# An antibody Fv against an HTH cro/C1-type domain

A glutamate in a loop between two helices marks this site on the target, an HTH cro/C1-type domain-containing protein, and both antibody chains reach toward it. All structures and binding outcomes here come from computation, and none has been measured.

Target sequence: MKNDLKVRRARHELTQSDLAEAVDVSRQTISAIEAGRYNPSLELAFHLAEYFDCSIEDIFEPPLTKEESQS

Starting Fv: VH: QVQLVQSGAEMKKPGSSVKVSCKASGGSSKTQILDWVRQAPGQGLEWMGGILIHLGTAKYAEKFQGRLTITADRATNTAYMELSSLRFEDTAIYYCARNDNEKGVAVRGAYWGQGTLVTVSS VL: DIVMTQSPLSLPVTPGEPASISCRSNQSVLHPIVGNRLNWYLQRPGQSPQVLIYFVSNRAPGVPDRFSGSGSGTDFTLKISRVEAEDVGVYYCMQALQKPLTFGPGTKVDIK

A model of the two together, with the target as the first chain:
């Protein structure tokens, strides 16, 4: 899932460990989300959005349909 | 709008400690960073350390490591610095300064307290 | 540590004339994601510092457009197009790229 979590974290001068602590997950979870290897739960996505005082859609792009991703 | 109000001037002897408070009004962001910066008489600005207020994670300039402690109390919206083993050269005005998150980017030192004069003399 | 220098250290000016202050770092202050983390602060006589310019060239709210900043990497400039009496004070550049945050030595601007 495409996201700008790394950019937002950098803009706020946070390490991966800082953000992980803020939303009560492992640093490895934050790393995996930033790399696009792991999709957060809905609850985690809301915690991230609340932490940055923004919406989930401000951080994460909705997944494309299968037909769009094949073009 | 953020206002930072610091505790009053202090007269201290060498070897003692001082604790300076910085109370913020306004600002609700969980990404707040507060810095402590000092200015010796007739001198420039020196960063001492800073804290992620929501997490309580403090970072220090190496020069002050071991004798500077920075903490925050979210319930009272107040940050503190405590400098121990005071020396004559620690005589300075101590400022707290807080970021602003203009357009989602941390701007360090966007708001400053009025300063707290700490005088170290025998 | 990133060392910041400023030139000149003292700058007497006549009201209405331009002023230019140079700030130089011994290492790049460029963050690959965020950009150059270089700010300018003004400390008027008897006052706390105030942010003037952030991220090289962005004016803080309420800062008049006679103030402008430019530069990249290691070399930065603050310009005042027409100096006014209220512009008297000490101007500091500061890098926020890495710990410890470091200020330049300051440039004292005085009106004649």
């Amino acid at each position: 899932m495409k996201n700008d979590l790394k950019v937002r974290r950098a803009r706020h001068e946070l390490t991966q460990s800082d953000l992980a602590e803020a939303v009560d997950v492992s640093r490895q979870t934050i790393s995996a989300i930033e790399a696009g290897r792991y999709n957060p739960s809905l609850e985690l996505a809301f915690h991230l959005a609340e932490y940055f005082d923004c919406s989930i859609e401000d951080i994460f792009e909705p997944p494309l349909t299968k037909e769009e991703s094949q073009s | 709008q953020v206002q930072l109000v610091q505790s009053g001037a202090e007269m201290k002897k060498p070897g003692s400690s001082v604790k300076v408070s910085c109370k913020a009004s306004g600002g609700s962001s969980k990404t707040q960073i507060l810095d402590w910066v000092r200015q010796a008489p007739g001198q420039g600005l020196e960063w001492m350390g800073g804290i992620l207020i929501h997490l309580g994670t403090a970072k220090y300039a190496e020069k002050f490591q071991g004798r500077l402690t920075i903490t925050a109390d979210r319930a009272t919206n107040t940050a503190y610095m405590e400098l121990s083993s005071l020396r004559f050269e620690d005589t300075a005005i101590y400022y707290c300064a807080r970021n602003d998150n203009e357009k989602g980017v941390a701007v360090r030192g966007a708001y400053w307290g009025q300063g707290t004069l700490v005088t170290v003399s025998s | 540590d990133i060392v910041m220098t400023q030139s000149p250290l003292s700058l007497p000016v006549t009201p209405g004339e331009p002023a230019s202050i140079s700030c130089r770092s011994n290492q790049s202050v460029l963050h690959p994601i965020v950009g150059n983390r270089l700010n300018w602060y003004l400390q008027r006589p008897g006052q706390s510092p105030q942010v003037l310019i952030y991220f090289v060239s962005n004016r803080a709210p309420g800062v008049p457009d006679r103030f402008s900043g430019s530069g990249s990497g290691t070399d930065f400039t603050l310009k005042i197009s027409r100096v006014e009496a209220e512009d008297v004070g000490v101007y500091y550049c500061m890098q926020a790229l890495q710990k410890p945050l470091t200020f330049g030595p300051g440039t004292k601007v005085d009106i004649k």

Antibody residues are marked HC (heavy chain) or LC (light chain) and numbered sequentially along each chain; unmarked residues are the target's. The glutamate is Glu13, which starts out in salt bridges with HC Arg108 and LC Arg37. CDR-L1 and CDR-H3 cover the helix leading into it, from Lys6 to His12. CDR-H2 lies over Leu14 and the next helix, while CDR-H1 reaches Glu50 and Tyr51. The starting design serves as the first lead.

1. HC Thr31Tyr replaces a CDR-H1 threonine that hydrogen-bonds to His12 and packs against it, Tyr51 and Phe52. The variant is expected to be a weaker binder than the current lead. Tyrosine keeps the packing and hydrogen-bonds to the backbone of Tyr51, Phe52 and Asp53, but the bond to His12 is gone, as is the packing of HC Asn101 on that ring. The new bonds apparently do not make up for disturbing His12.

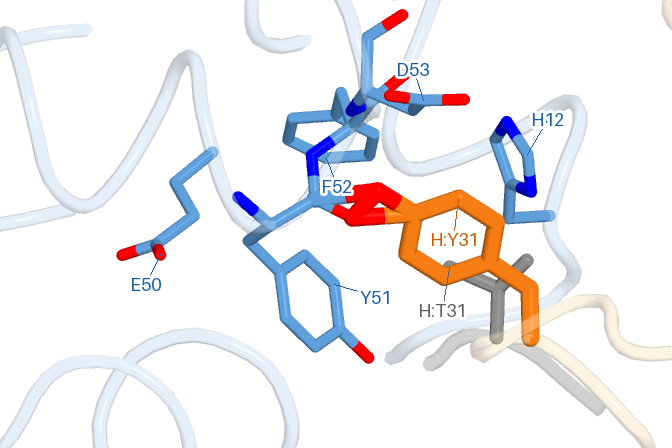
HC Thr31Tyr with target His12 and Glu50 to Asp53, showing the old side chain in gray, the new one in orange and the target's residues in blue. Each close-up shows one of several predicted models, with close polar atoms joined by dashes; the text goes by what most predictions agree on, which may be fewer bonds.

2. HC Leu55Phe changes a CDR-H2 leucine that rests on Asp18, Glu21 and Ala22. This is computed to be strongly unfavorable. The variant has no reliable pose, so its contacts cannot be read, but a rigid ring may be too bulky against this helix.

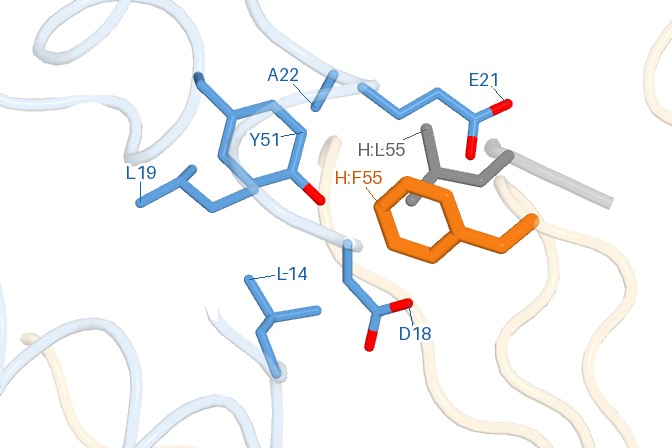
HC Leu55Phe near target Leu14, Asp18, Glu21 and Ala22.

3. HC Ile33Val shortens a CDR-H1 side chain that packs against Glu13. A weaker binder is expected. Valine makes no consistent contact with the target, which suggests that one carbon less leaves it out of reach.

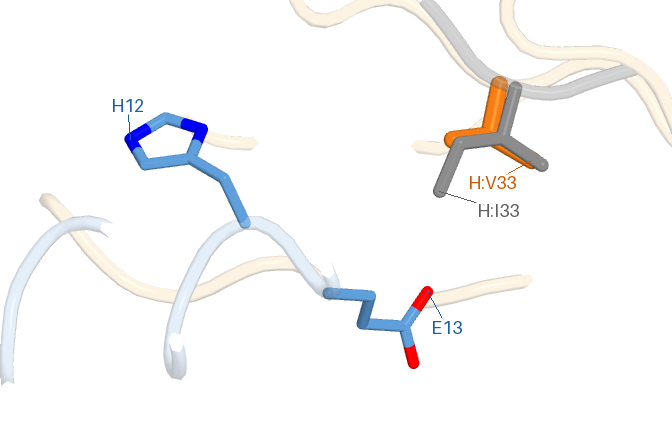
HC Ile33Val beside target His12 and Glu13.

4. HC Thr57Ser removes a methyl group from a CDR-H2 residue that only grazes Glu21. The change is computed to be about neutral, and the current lead stays. Serine brushes Asp18 instead, so this peripheral position probably contributes little with either residue.

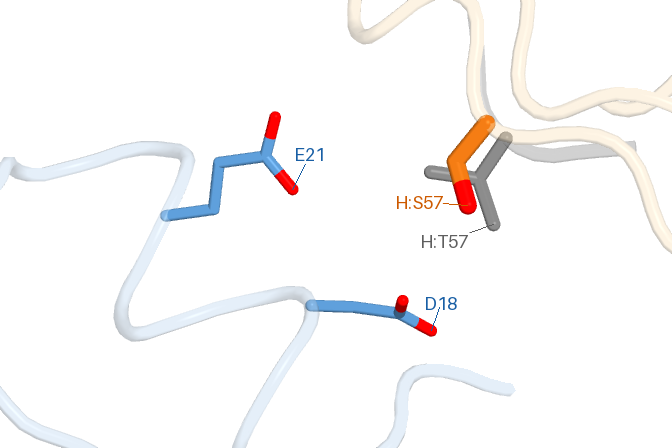
HC Thr57Ser with target Asp18 and Glu21.

5. HC Leu55Glu puts a charge where leucine covers Asp18, Glu21 and Ala22. The result is computed to be unfavorable. No dependable binding arrangement emerges, though repulsion between the new carboxylate and the acidic helix is a likely cause.

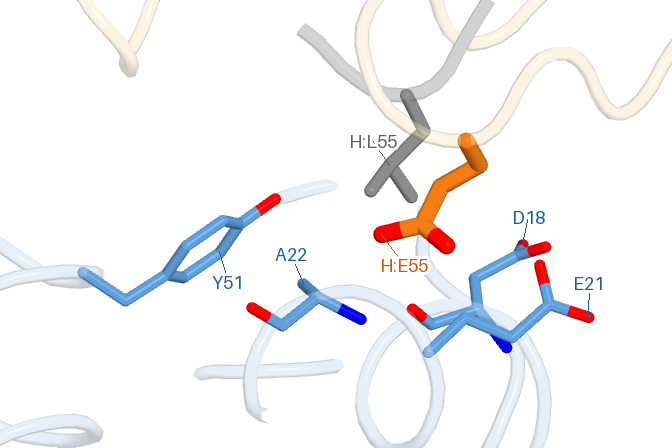
HC Leu55Glu facing target Asp18, Glu21 and Ala22.

6. HC Leu55Asn offers the same three helix residues a neutral amide in place of leucine. This variant is expected to be a weaker binder. Asparagine hydrogen-bonds to Asp18 and Glu21, and HC His54 takes up contact with Ala22, but HC Thr31 loses its bond to His12. Hydrogen bonds to exposed carboxylates compete with water and may be worth less than the leucine's packing.

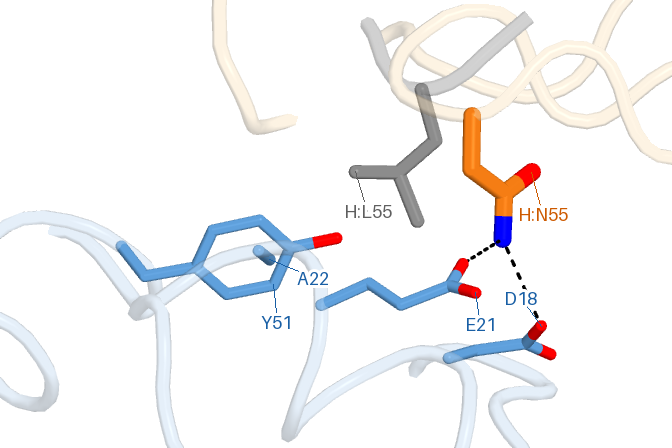
HC Leu55Asn with target Asp18, Glu21, Ala22 and Tyr51.

7. LC Arg37Thr removes the CDR-L1 arginine that lies against Glu13 and forms a salt bridge with it. The change is computed to be unfavorable. The complex is too uncertain to assign contacts, but threonine presumably lacks both the length and the charge to engage the glutamate.

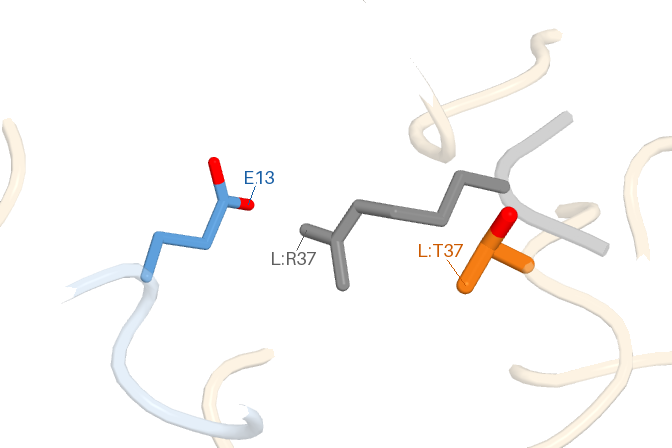
LC Arg37Thr and target Glu13.

8. HC Ala106Val enlarges a CDR-H3 residue that packs on His12 and Glu13 and makes a backbone-to-backbone hydrogen bond with Arg11. The variant is expected to be a stronger binder and becomes the current lead. Valine keeps all these contacts, and its added methyl groups probably fill the space more snugly. Nearby, HC Thr31 trades packing on Tyr51 for a hydrogen bond to it, while HC Asn101 eases away from His12.

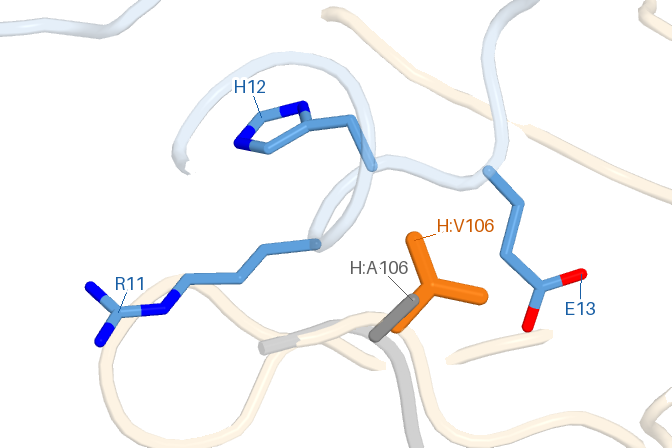
HC Ala106Val against target Arg11, His12 and Glu13.

9. HC Val105Ile lengthens the neighboring CDR-H3 residue, which leans on Arg11. Binding is expected to be about the same, so the change is not kept. Isoleucine packs on the same arginine, and its extra carbon seems to find nothing more to cover.

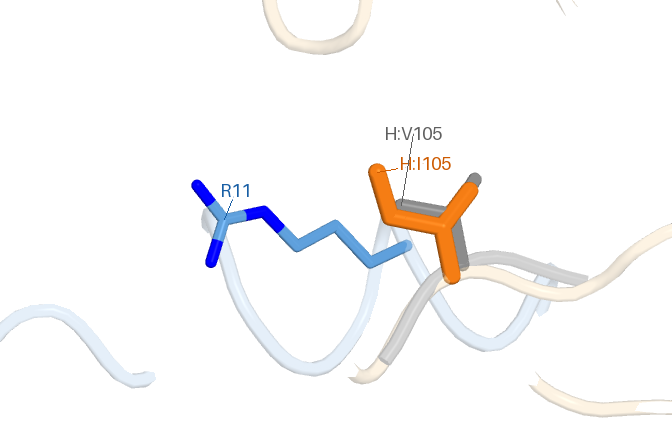
HC Val105Ile alongside target Arg11.

10. HC Arg108Phe exchanges the CDR-H3 arginine, which packs and pairs with Glu13, for an aromatic ring. A much weaker binder is expected. The variant cannot be placed on the target with confidence. Phenylalanine offers bulk without charge and would likely leave the carboxylate poorly compensated.

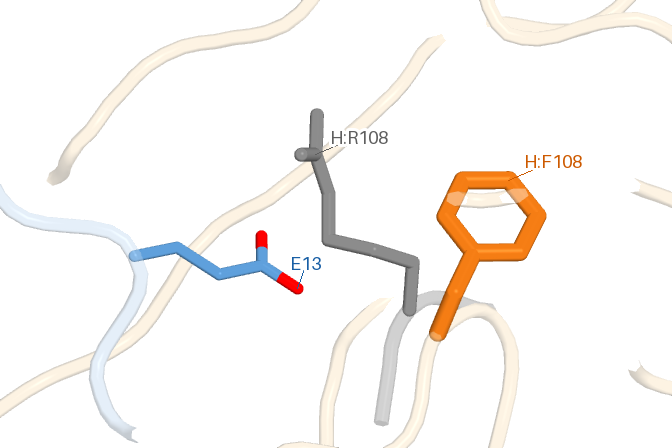
HC Arg108Phe and target Glu13.

11. HC Leu55Tyr brings a hydroxyl-bearing ring to the leucine's place over Asp18, Glu21 and Ala22. It is computed to be highly unfavorable. As with phenylalanine, the pose is unresolved. Both aromatics fare worse than the smaller polar replacements, which points to limited room.

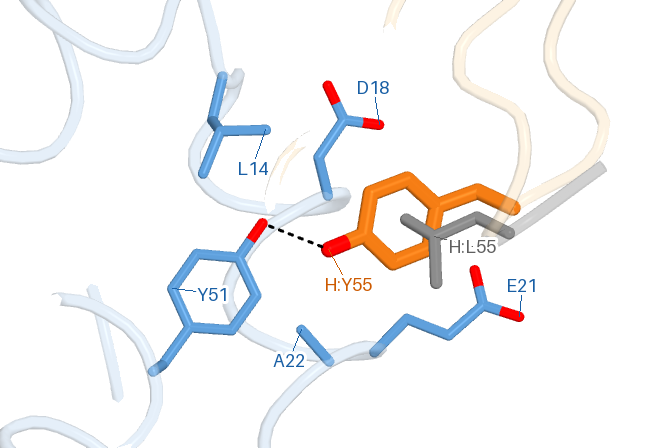
HC Leu55Tyr near target Leu14, Asp18, Glu21 and Ala22.

12. HC Val106Asp introduces an acid where valine sits against His12 and Glu13, with its backbone bonded to Arg11. This variant is expected to be a far weaker binder. There is no trustworthy pose to inspect, but a carboxylate here would probably be partly buried and uncomfortably close to Glu13.

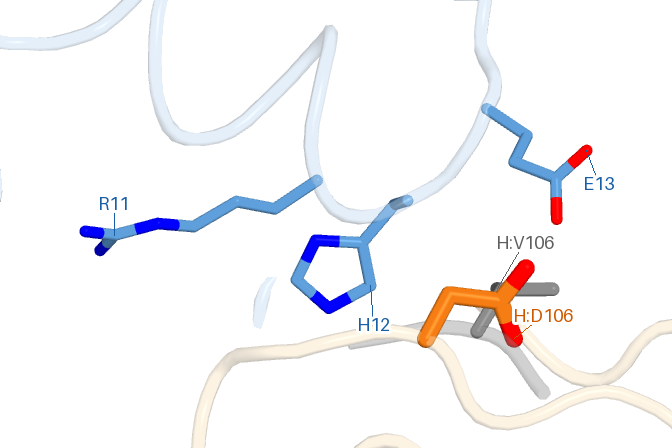
HC Val106Asp with target Arg11, His12 and Glu13.

13. HC Asn101Ile makes a CDR-H3 residue hydrophobic at a point where it now just brushes His12. The change is computed to be favorable and joins HC Val106 in the current lead. Isoleucine touches His12 just as lightly, so the contacts do not explain the gain. An effect on the loop's own shape is possible.

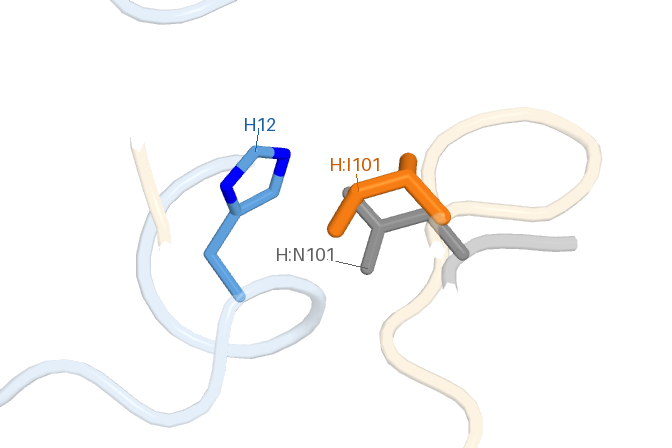
HC Asn101Ile near target His12.

14. HC Val106Gln places a longer, neutral polar side chain at the position that meets Arg11, His12 and Glu13. The computed effect is strongly unfavorable. Glutamine still packs on His12 but loses Glu13 and the backbone bond to Arg11, while HC Leu55 picks up contact with Ala22. Taken with the aspartate, this suggests that a compact nonpolar residue lets the two backbones meet.

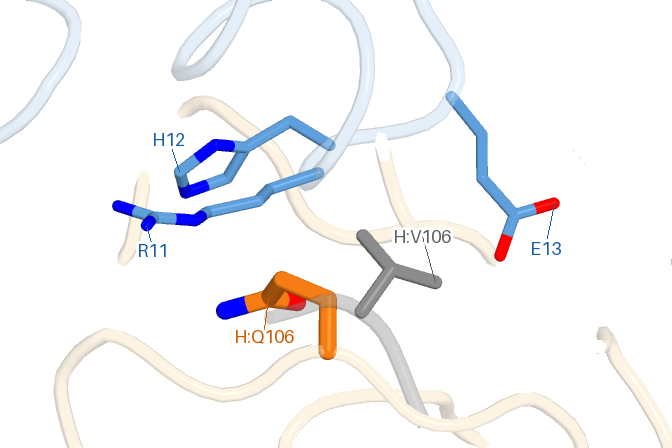
HC Val106Gln with target Arg11, His12 and Glu13.

15. HC Ile33Phe enlarges a residue that, in the current lead, only skims His12 and Glu13. The outcome is computed to be essentially neutral, and isoleucine stays. The ring packs on Glu13, but HC Leu52 loses contact with Leu14, so gain and loss may cancel.

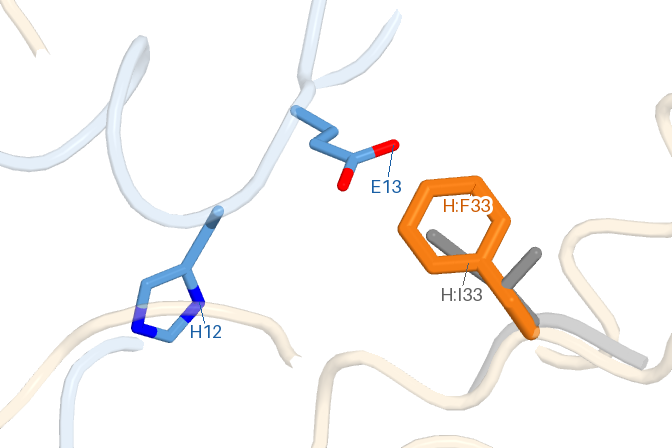
HC Ile33Phe beside target His12 and Glu13.

16. HC Thr31Gly strips away the side chain of a residue that packs on His12 and hydrogen-bonds to both His12 and Tyr51. The variant is expected to be a much weaker binder. Glycine retains only a faint touch on Tyr51, and new packing of HC Leu55 on Ala22 does not compensate. As with tyrosine, losing the His12 bond is a plausible cause, here compounded by lost packing.

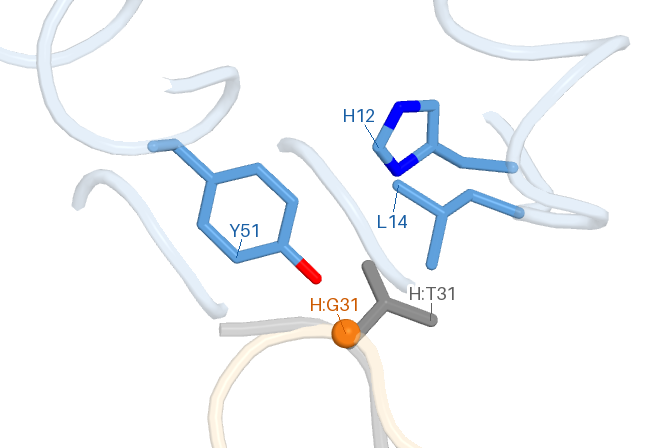
HC Thr31Gly with target His12, Leu14 and Tyr51.

The best design is HC Asn101Ile/Ala106Val, with the light chain unchanged. It is expected to be a much stronger binder than the starting Fv, although confidence in its modelled interface is only moderate.

Final Fv: VH: QVQLVQSGAEMKKPGSSVKVSCKASGGSSKTQILDWVRQAPGQGLEWMGGILIHLGTAKYAEKFQGRLTITADRATNTAYMELSSLRFEDTAIYYCARNDIEKGVVVRGAYWGQGTLVTVSS VL: DIVMTQSPLSLPVTPGEPASISCRSNQSVLHPIVGNRLNWYLQRPGQSPQVLIYFVSNRAPGVPDRFSGSGSGTDFTLKISRVEAEDVGVYYCMQALQKPLTFGPGTKVDIK

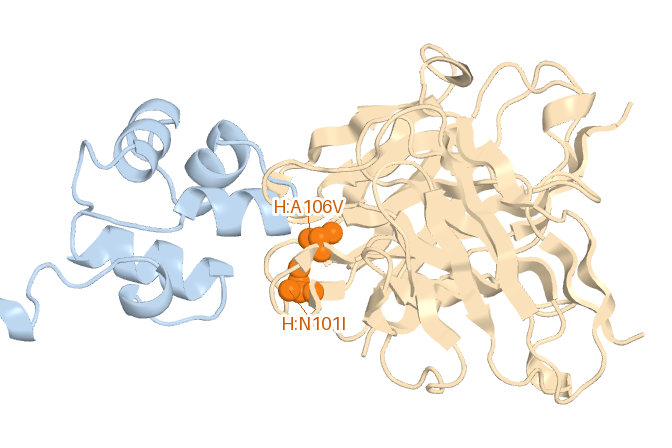
The final complex, with the target in pale blue, the binder in pale orange and the side chains that differ from the start as orange spheres.

The predictions favor a close fit around Arg11, His12 and Glu13. HC position 106 does best with valine, compact and nonpolar, with its backbone bonded to Arg11. HC Thr31 supplies a small hydrogen-bonding residue for His12 and Tyr51. Glu13 favors arginine at both HC 108 and LC 37, although only the HC salt bridge persists in the final model. The acidic helix prefers a medium-sized aliphatic residue at HC 55, and isoleucine is favored over asparagine at HC 101 for reasons that remain unclear.

HC Lys30, Leu52 and His54 and LC Ile33 and Val34 complete the interface but are untested. There is some latitude for isoleucine at HC 105, serine at HC 57 and phenylalanine at HC 33. The predictions argue against aromatic or polar residues at HC 55, aspartate or glutamine at HC 106, glycine or tyrosine at HC 31, shortening HC 33, and giving up either arginine beside Glu13.